A tryptophan near the end of the target chain sits at one side of the binding site, which extends across a largely nonpolar helix face to an exposed strand edge. The target is a bacterial non-canonical purine NTP phosphatase/PRRC1 domain-containing protein, or possibly one domain of it.

Target sequence: MVETVVVSSQNRKEGLCALMAEFFRLDGCKDVRADAPGYMAPEKIVGSLKDHAPALTCRRTDTRGTAVILDTVLVEGGAVDLSDVVSRLQLFSSAVLAIEGELHLVVPQRVGGCDGEELTRALLKRLGLRANRIWSL

Starting minibinder, 71 residues: MRLRERFRTRSGREYEMVYEDNRFILYDSRGRKIVFKLDSSFLKSLEDYLEVFRILKRLFRYLLERRERRR

Here is the predicted structure of the unmutated complex.
């Protein structure tokens, strides 16, 4: 059986988001929303200080309907606001914990002179947070 | 340009990932395939295609290992 997947994008962040969205569809997820052209936008998650919309949400087709929240971390062609990164990580980590969901992070392979995954794991450890998967892309 | 790489999942099953004719193709041991077409203006250099190749391999390994665990 041949499955054909087409991804169209104007920039790297959108491209990675769309790619992950289609990959979760191949993994049997439903209700896929993504911050990319051709997808329904993910819903904002309400925080005590600030609301954030993740880059992607979907649901697995297991018996629990496990929620998946994915965000991009430091994947950008512009300036990075670290306070915003921390705010997003804290909110999405809290959200998935509350609903027993999965948190996935997409990070660059390199951030400055550092390995992106190592940097992200160090940040998570400092914040006392966990992610189900880190994709170094 | 043509790229080719074999990889194994934790169960020991072998797969082959190929880029050819503007397509990324996954083969399993029976020769079945998933075809991935990317229509993106941000892919301009060989390095971009190599990066996408590595991304897709990682994603397919994850997918295949999840499917193998369902058995």
């Amino acid at each position: 059986m041949v499955e054909t997947v087409v991804v169209s994008s104007q920039n790297r962040k959108e491209g990675l988001c769309a790619l992950m969205a289609e990959f979760f569809r191949l993994d049997g997820c439903k209700d896929v929303r993504a911050d990319a052209p051709g997808y329904m936008a993910p819903e904002k998650i309400v925080g005590s200080l600030k609301d954030h919309a993740p880059a992607l949400t979907c649901r697995r087709t297991d018996t629990r309907g496990t929620a998946v929240i994915l965000d991009t971390v430091l994947v950008e062609g512009g300036a990075v606001d670290l306070s915003d990164v921390v705010s997003r990580l804290q909110l999405f980590s809290s959200a998935v914990l509350a609903i027993e969901g999965e948190l996935h992070l997409v990070v660059p392979q390199r951030v400055g002179g550092c390995d992106g995954e190592e940097l992200t794991r160090a940040l998570l450890k400092r914040l006392g947070l966990r992610a189900n998967r880190i994709w170094s892309l | 340009m043509r790229l080719r790489e074999r990889f194994r999942t934790r169960s020991g099953r072998e797969y082959e990932m190929v880029y050819e004719d503007n397509r990324f193709i996954l083969y399993d041991s029976r020769g079945r395939k998933i075809v991935f077409k990317l229509d993106s203006s941000f892919l301009k250099s060989l390095e971009d295609y190599l990066e996408v190749f590595r991304i897709l391999k990682r994603l397919f390994r994850y997918l295949l290992e999840r499917r193998e665990r369902r058995r």

Every structure and outcome here is computed, and none comes from measurement. The binder pairs its fourth strand with the target's strand edge and lays its helix against the target's helix. Each step makes substitutions in the template, the best binder so far.

## Step 1: K33Y+R58Q

On the binder's pairing strand, K33 rests against target V2, while helix residue R58 hydrogen-bonds to the backbone of target S136. Does K33Y+R58Q affect binding?

It seems to: predicted binding improves, and both substitutions enter the template. Y33 forms a backbone hydrogen bond with target E3, Q58 keeps the bond to S136, and binder R54 now reaches target Q109. Longer strand pairing may help, though neither substitution is tested alone.

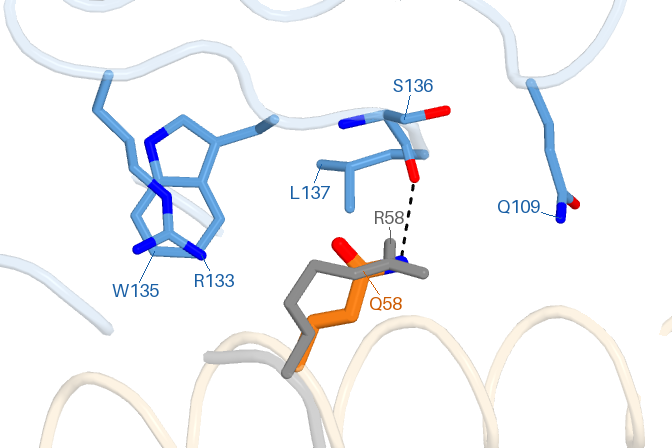
R58Q, with the old side chain gray, the new one orange, and target residues including W135, S136 and L137 blue. These views use one predicted model apiece and draw its polar contacts as dashes; the text goes by what most predictions agree on, which may be fewer bonds.

## Step 2: K37A+R66Y

Binder K37 pairs with the backbone of target V5 and V7 and leans on V6. On the helix, R66 forms a salt bridge with target D27. Is K37A+R66Y a good idea or a bad one?

A bad one: predicted binding drops sharply. A37 keeps the pairing but loses V6, and Y66 touches D27 without a salt bridge. Either loss could be responsible.

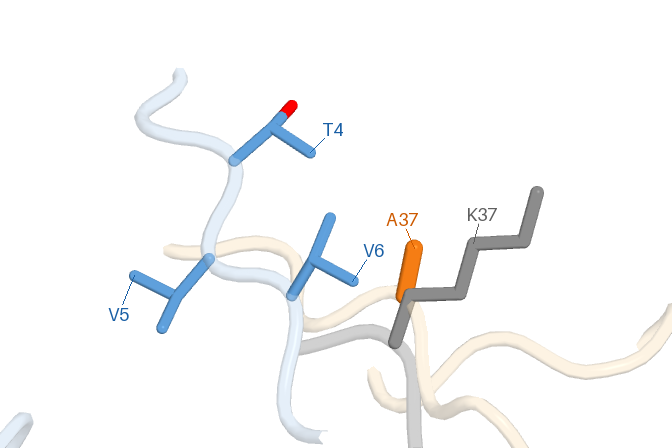
K37A beside target T4, V5 and V6.

## Step 3: I34D

Strand residue I34 lies against target L26. Does I34D improve recognition of the target?

No, modelled recognition worsens. D34 only grazes L26, and backbone bonds to target E3 and S9 disappear. A charged group probably suits this nonpolar neighbor poorly and unsettles the strand.

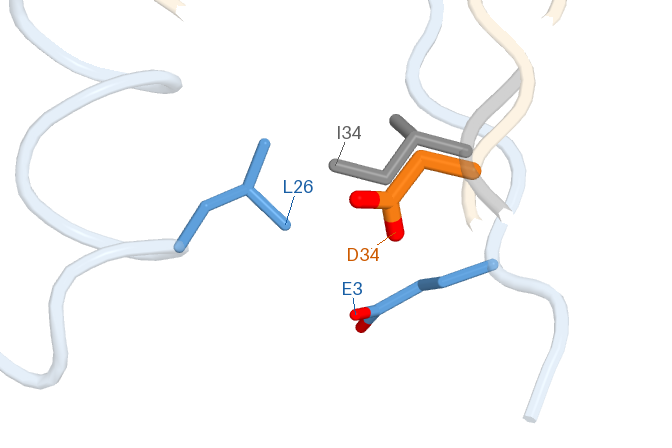
I34D with target E3 and L26.

## Step 4: D21N

D21 sits in a binder loop and has no lasting contact with the target. Does D21N make a difference?

Apparently so: computed binding weakens. N21 makes no lasting contact either, so the interface does not explain the result.

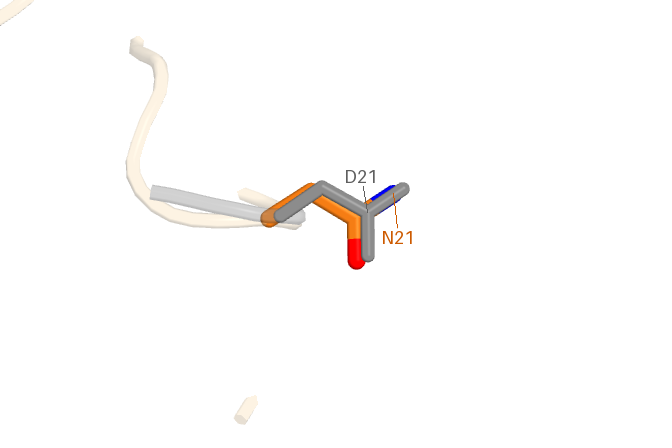
D21N, with no target residue near enough to show.

## Step 5: E51D+R54Q

On the binder helix, E51 forms a salt bridge with target R12, and R54 hydrogen-bonds to target Q109. Is E51D+R54Q good or bad for binding?

Bad: predicted affinity falls. Neither new residue holds its partner, plausibly because both side chains are shorter. Their separate costs are unknown.

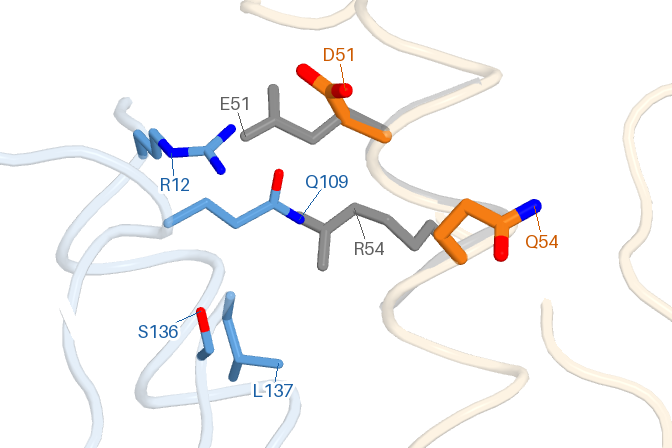
E51D+R54Q with target R12, Q109, S136 and L137.

## Step 6: F42Y

In the loop after the pairing strand, F42 rests on target N11 and R12. Does F42Y confer better recognition?

Yes, predicted recognition improves, and Y42 joins the template. Its contacts extend to target S9 and Q10, while binder S40 and S41 gain hydrogen bonds to S9. Tyrosine keeps the ring and adds a hydroxyl, which likely suits this polar stretch.

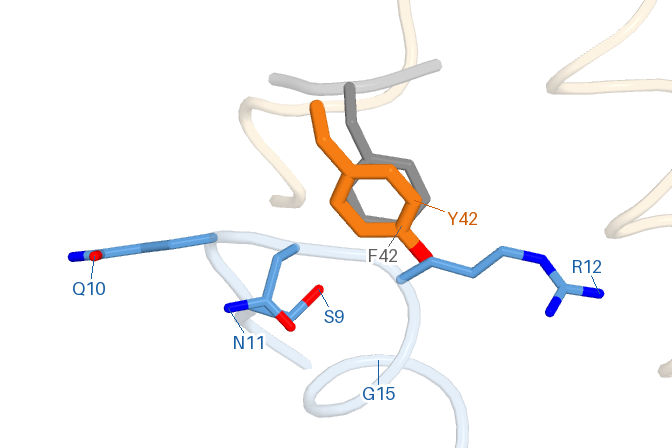
F42Y against target S9, Q10, N11 and R12.

## Step 7: Y62V+L63A

Helix residue Y62 contacts target F23, R133 and W135, the tryptophan flanking the site. Its neighbor L63 contacts target F23, L26 and D27. Does Y62V+L63A alter binding?

It seems to: predicted binding weakens greatly, and the binder can no longer be placed reliably. Shrinking both side chains probably strips away packing around F23, although the blame cannot be divided.

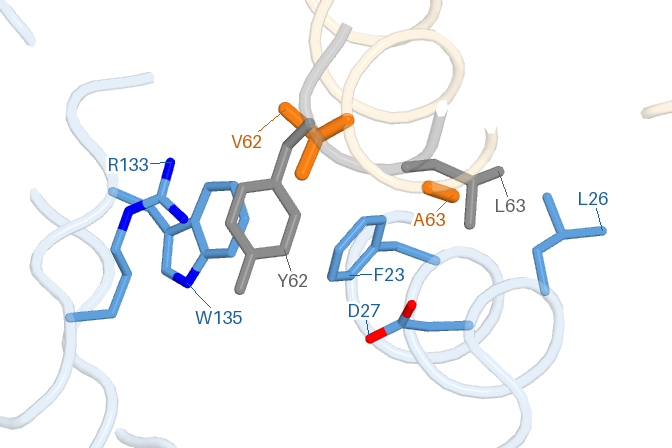
Y62V+L63A with target F23, L26, D27, R133 and W135.

## Step 8: Y62E

The template still has Y62 against target F23, R133 and W135. Is Y62E a good idea or a bad one?

A good one: predicted affinity rises greatly, and E62 is carried forward. It still touches F23 and W135 and now forms a salt bridge with R133. Binder L56 and L59 also regain target L19. Glutamate seems to combine enough length for packing with a complementary charge, which valine does not offer.

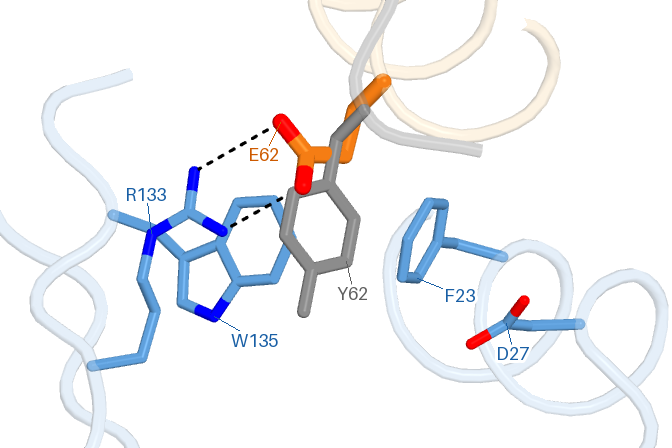
Y62E among target F23, D27, R133 and W135.

## Step 9: R32Y

Early in the pairing strand, R32 only brushes target M1 and V2. Does R32Y improve recognition?

No, computed recognition is about the same, and the template keeps R32. Y32 brushes the same residues, suggesting that this position is peripheral.

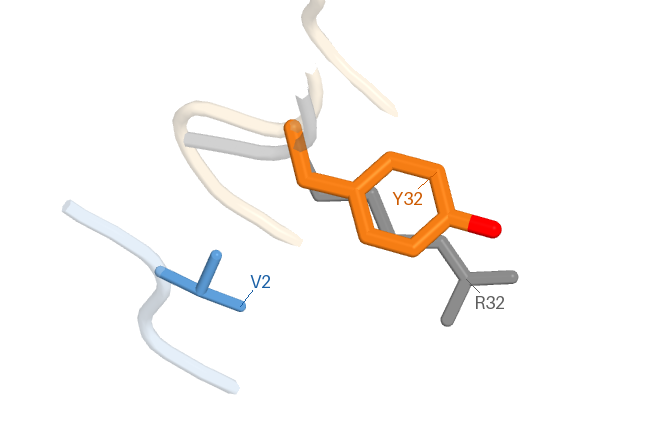
R32Y near target V2.

## Step 10: L59R

Helix residue L59 nestles among target L19, M20, F23 and W135. Does L59R affect binding?

It appears to: predicted binding is far weaker, and no dependable arrangement of the complex emerges. The likely reason is the cost of burying a long, charged side chain in a hydrophobic pocket.

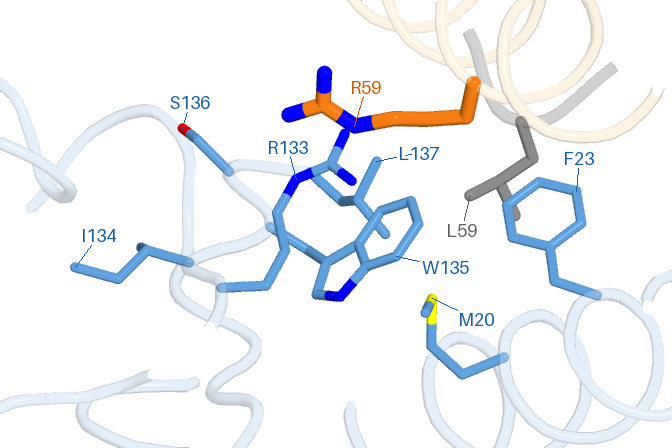
L59R with target M20, F23, W135 and L137.

## Step 11: R70H

Near the end of the binder helix, R70 forms a salt bridge with target D27. Is R70H good or bad for binding?

Neither, really: predicted binding holds steady, and the template is unchanged. H70 loses the bridge, which may be dispensable because binder R66 also pairs with D27.

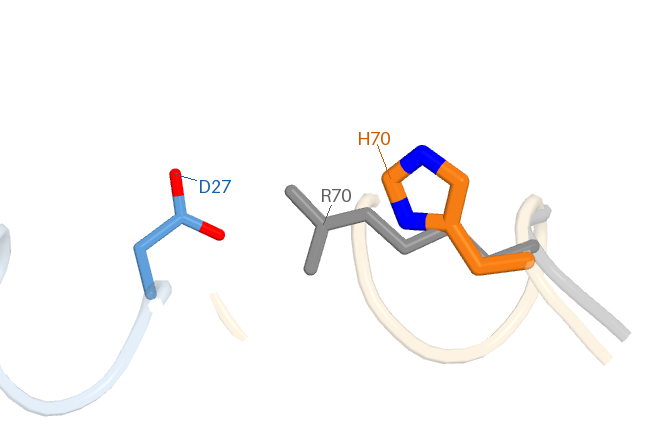
R70H near target D27.

## Step 12: Y27R+L43K

Neither Y27, on the binder's third strand, nor loop residue L43 touches the target consistently. Does Y27R+L43K confer better recognition?

No, modelled recognition is much worse. The new residues also stay out of steady contact, yet binder D39 and S40 lose their bonds to target S9, and binder F36 loses target L19. The added charges may disturb the binder's own fold.

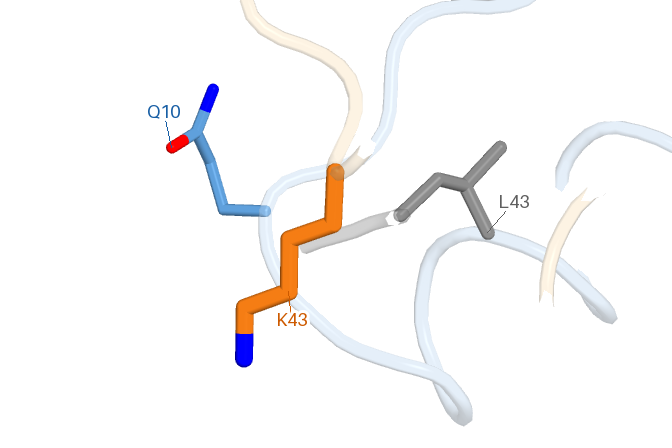
L43K near target Q10.

## Step 13: D39P

Strand residue D39 pairs through its backbone with target V7 and S9. Does D39P change binding?

It seems to: predicted binding weakens severely. The binder shifts, P39 merely skims the target's P37, and binder V35 loses its pairing with target E3 and V5. Proline has no amide hydrogen and restricts the backbone, so it probably breaks the shared sheet.

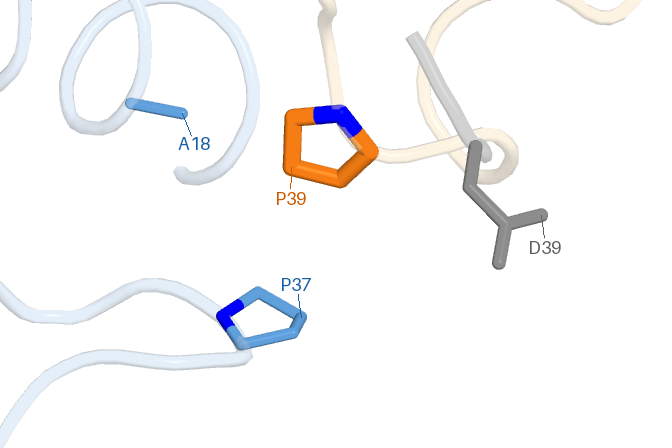
D39P near target A18 and P37, with the old binder laid onto the new pose.

## Step 14: K37P+E51D

Binder K37 pairs with target V5 and V7 and touches V6, while E51 bridges to target R12. Is K37P+E51D a good move or a bad one?

A bad one: expected affinity drops steeply. P37 contacts target T4, V5 and V6 and stays bonded to V7, but the hydrogen bond to V5 is gone. D51 keeps the salt bridge this time. That points toward proline's missing amide hydrogen, without clearing E51D.

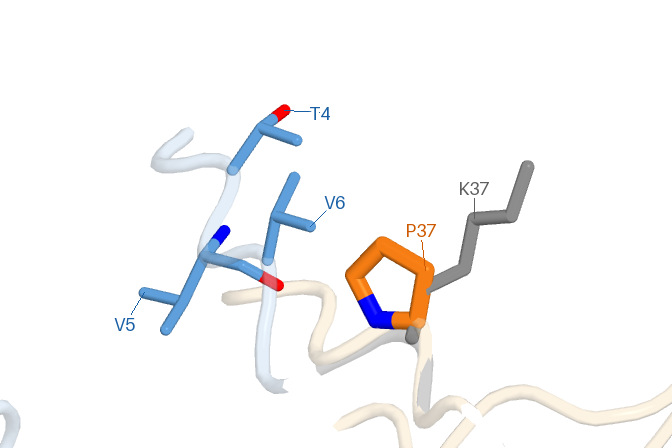
K37P beside target T4, V5 and V6.

## Step 15: K37P+V52L

K37 again starts out paired with target V5 and V7, and helix residue V52 has no stable target contact. Does K37P+V52L improve recognition?

No, predicted recognition worsens. P37 touches target T4 and V6 but loses its backbone pairing, and L52 scarcely reaches target L19. The setback is smaller than with K37P+E51D, so the accompanying substitution seems to matter, but interrupted pairing is the likely common cost.

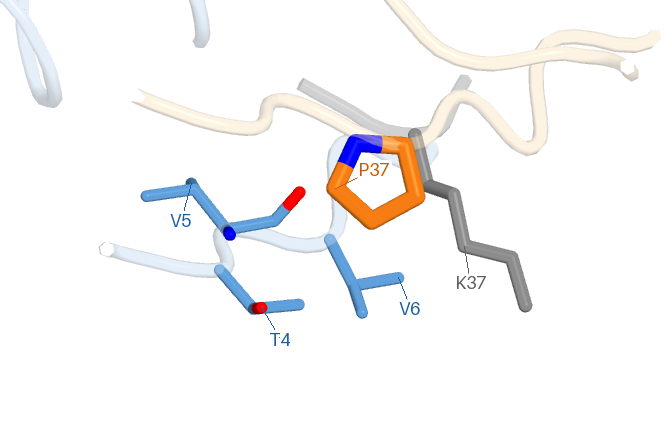
K37P with target T4, V5 and V6.

## Step 16: D39P+S40A

Binder D39 pairs with target V7 and S9, and its neighbor S40 also hydrogen-bonds to S9. Does D39P+S40A affect binding?

It appears to: computed binding is far weaker. Both positions lose hold of the target, and binder S41 lets go of S9 too. Since D39P alone is already very costly, the proline may be explanation enough.

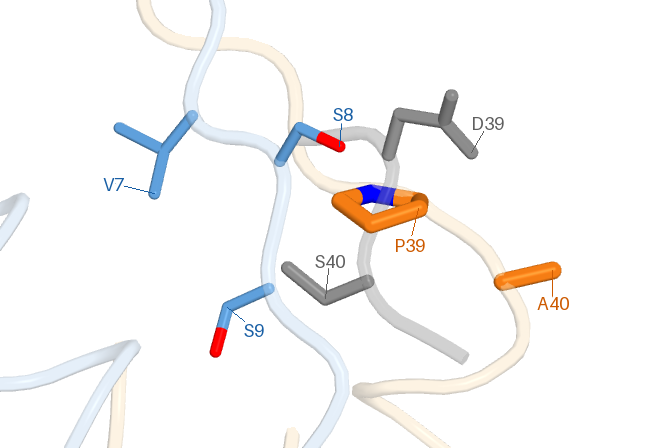
D39P+S40A with target V7, S8 and S9.

## Step 17: S40L+I55F

Binder S40 hydrogen-bonds to target S9, and helix residue I55 sits against target L16 and L137. Is S40L+I55F a good idea or a bad one?

A bad one: predicted binding falls sharply. F55 adds contacts with target M20, W135 and S136, but L40 loses S9, as do the backbones of binder D39 and S41. Removing the serine hydroxyl may release the strand's end, or the larger ring may crowd the interface.

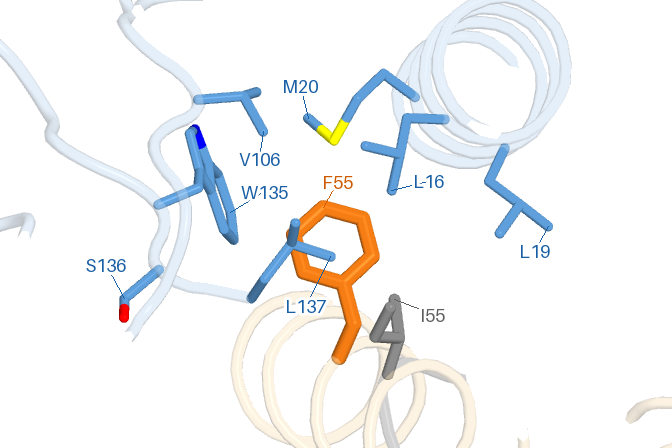
I55F among target L16, M20, W135, S136 and L137.

## What the target wants

The best design carries K33Y+F42Y+R58Q+Y62E and is predicted to bind far better than the start, with a confidently modelled interface.

Final sequence: MRLRERFRTRSGREYEMVYEDNRFILYDSRGRYIVFKLDSSYLKSLEDYLEVFRILKQLFRELLERRERRR

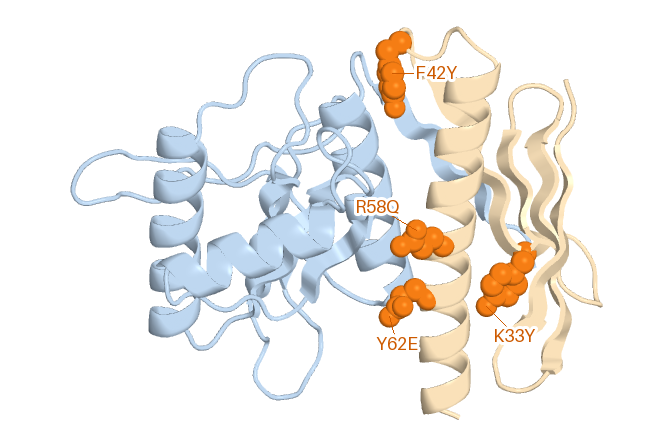
The whole final complex, with the target pale blue, the binder pale orange and the side chains that differ from the start as orange spheres.

The predictions favor unbroken backbone pairing from binder V35 to S41, along target E3 to S9. Around it, they favor a nonpolar residue at binder position 34 against target L26, tyrosine at 42 against the polar loop, and probably a small hydrogen-bonding residue at 40.

On the binder helix, they favor leucine at 59 in the pocket formed by target L19, M20, F23 and W135, and glutamate at 62 facing target R133. Paired substitutions suggest, less firmly, keeping binder L63 for packing and the long, charged E51, R54 and R66 for target R12, Q109 and D27, respectively. Binder positions 32 and 70 tolerate the changes tried.

The predictions disfavor proline in the pairing strand, charge at the nonpolar positions 34 and 59, and shrinking 62 and 63 together. They also call for care away from the interface, where changing binder D21, or Y27 and L43 together, weakens predicted binding.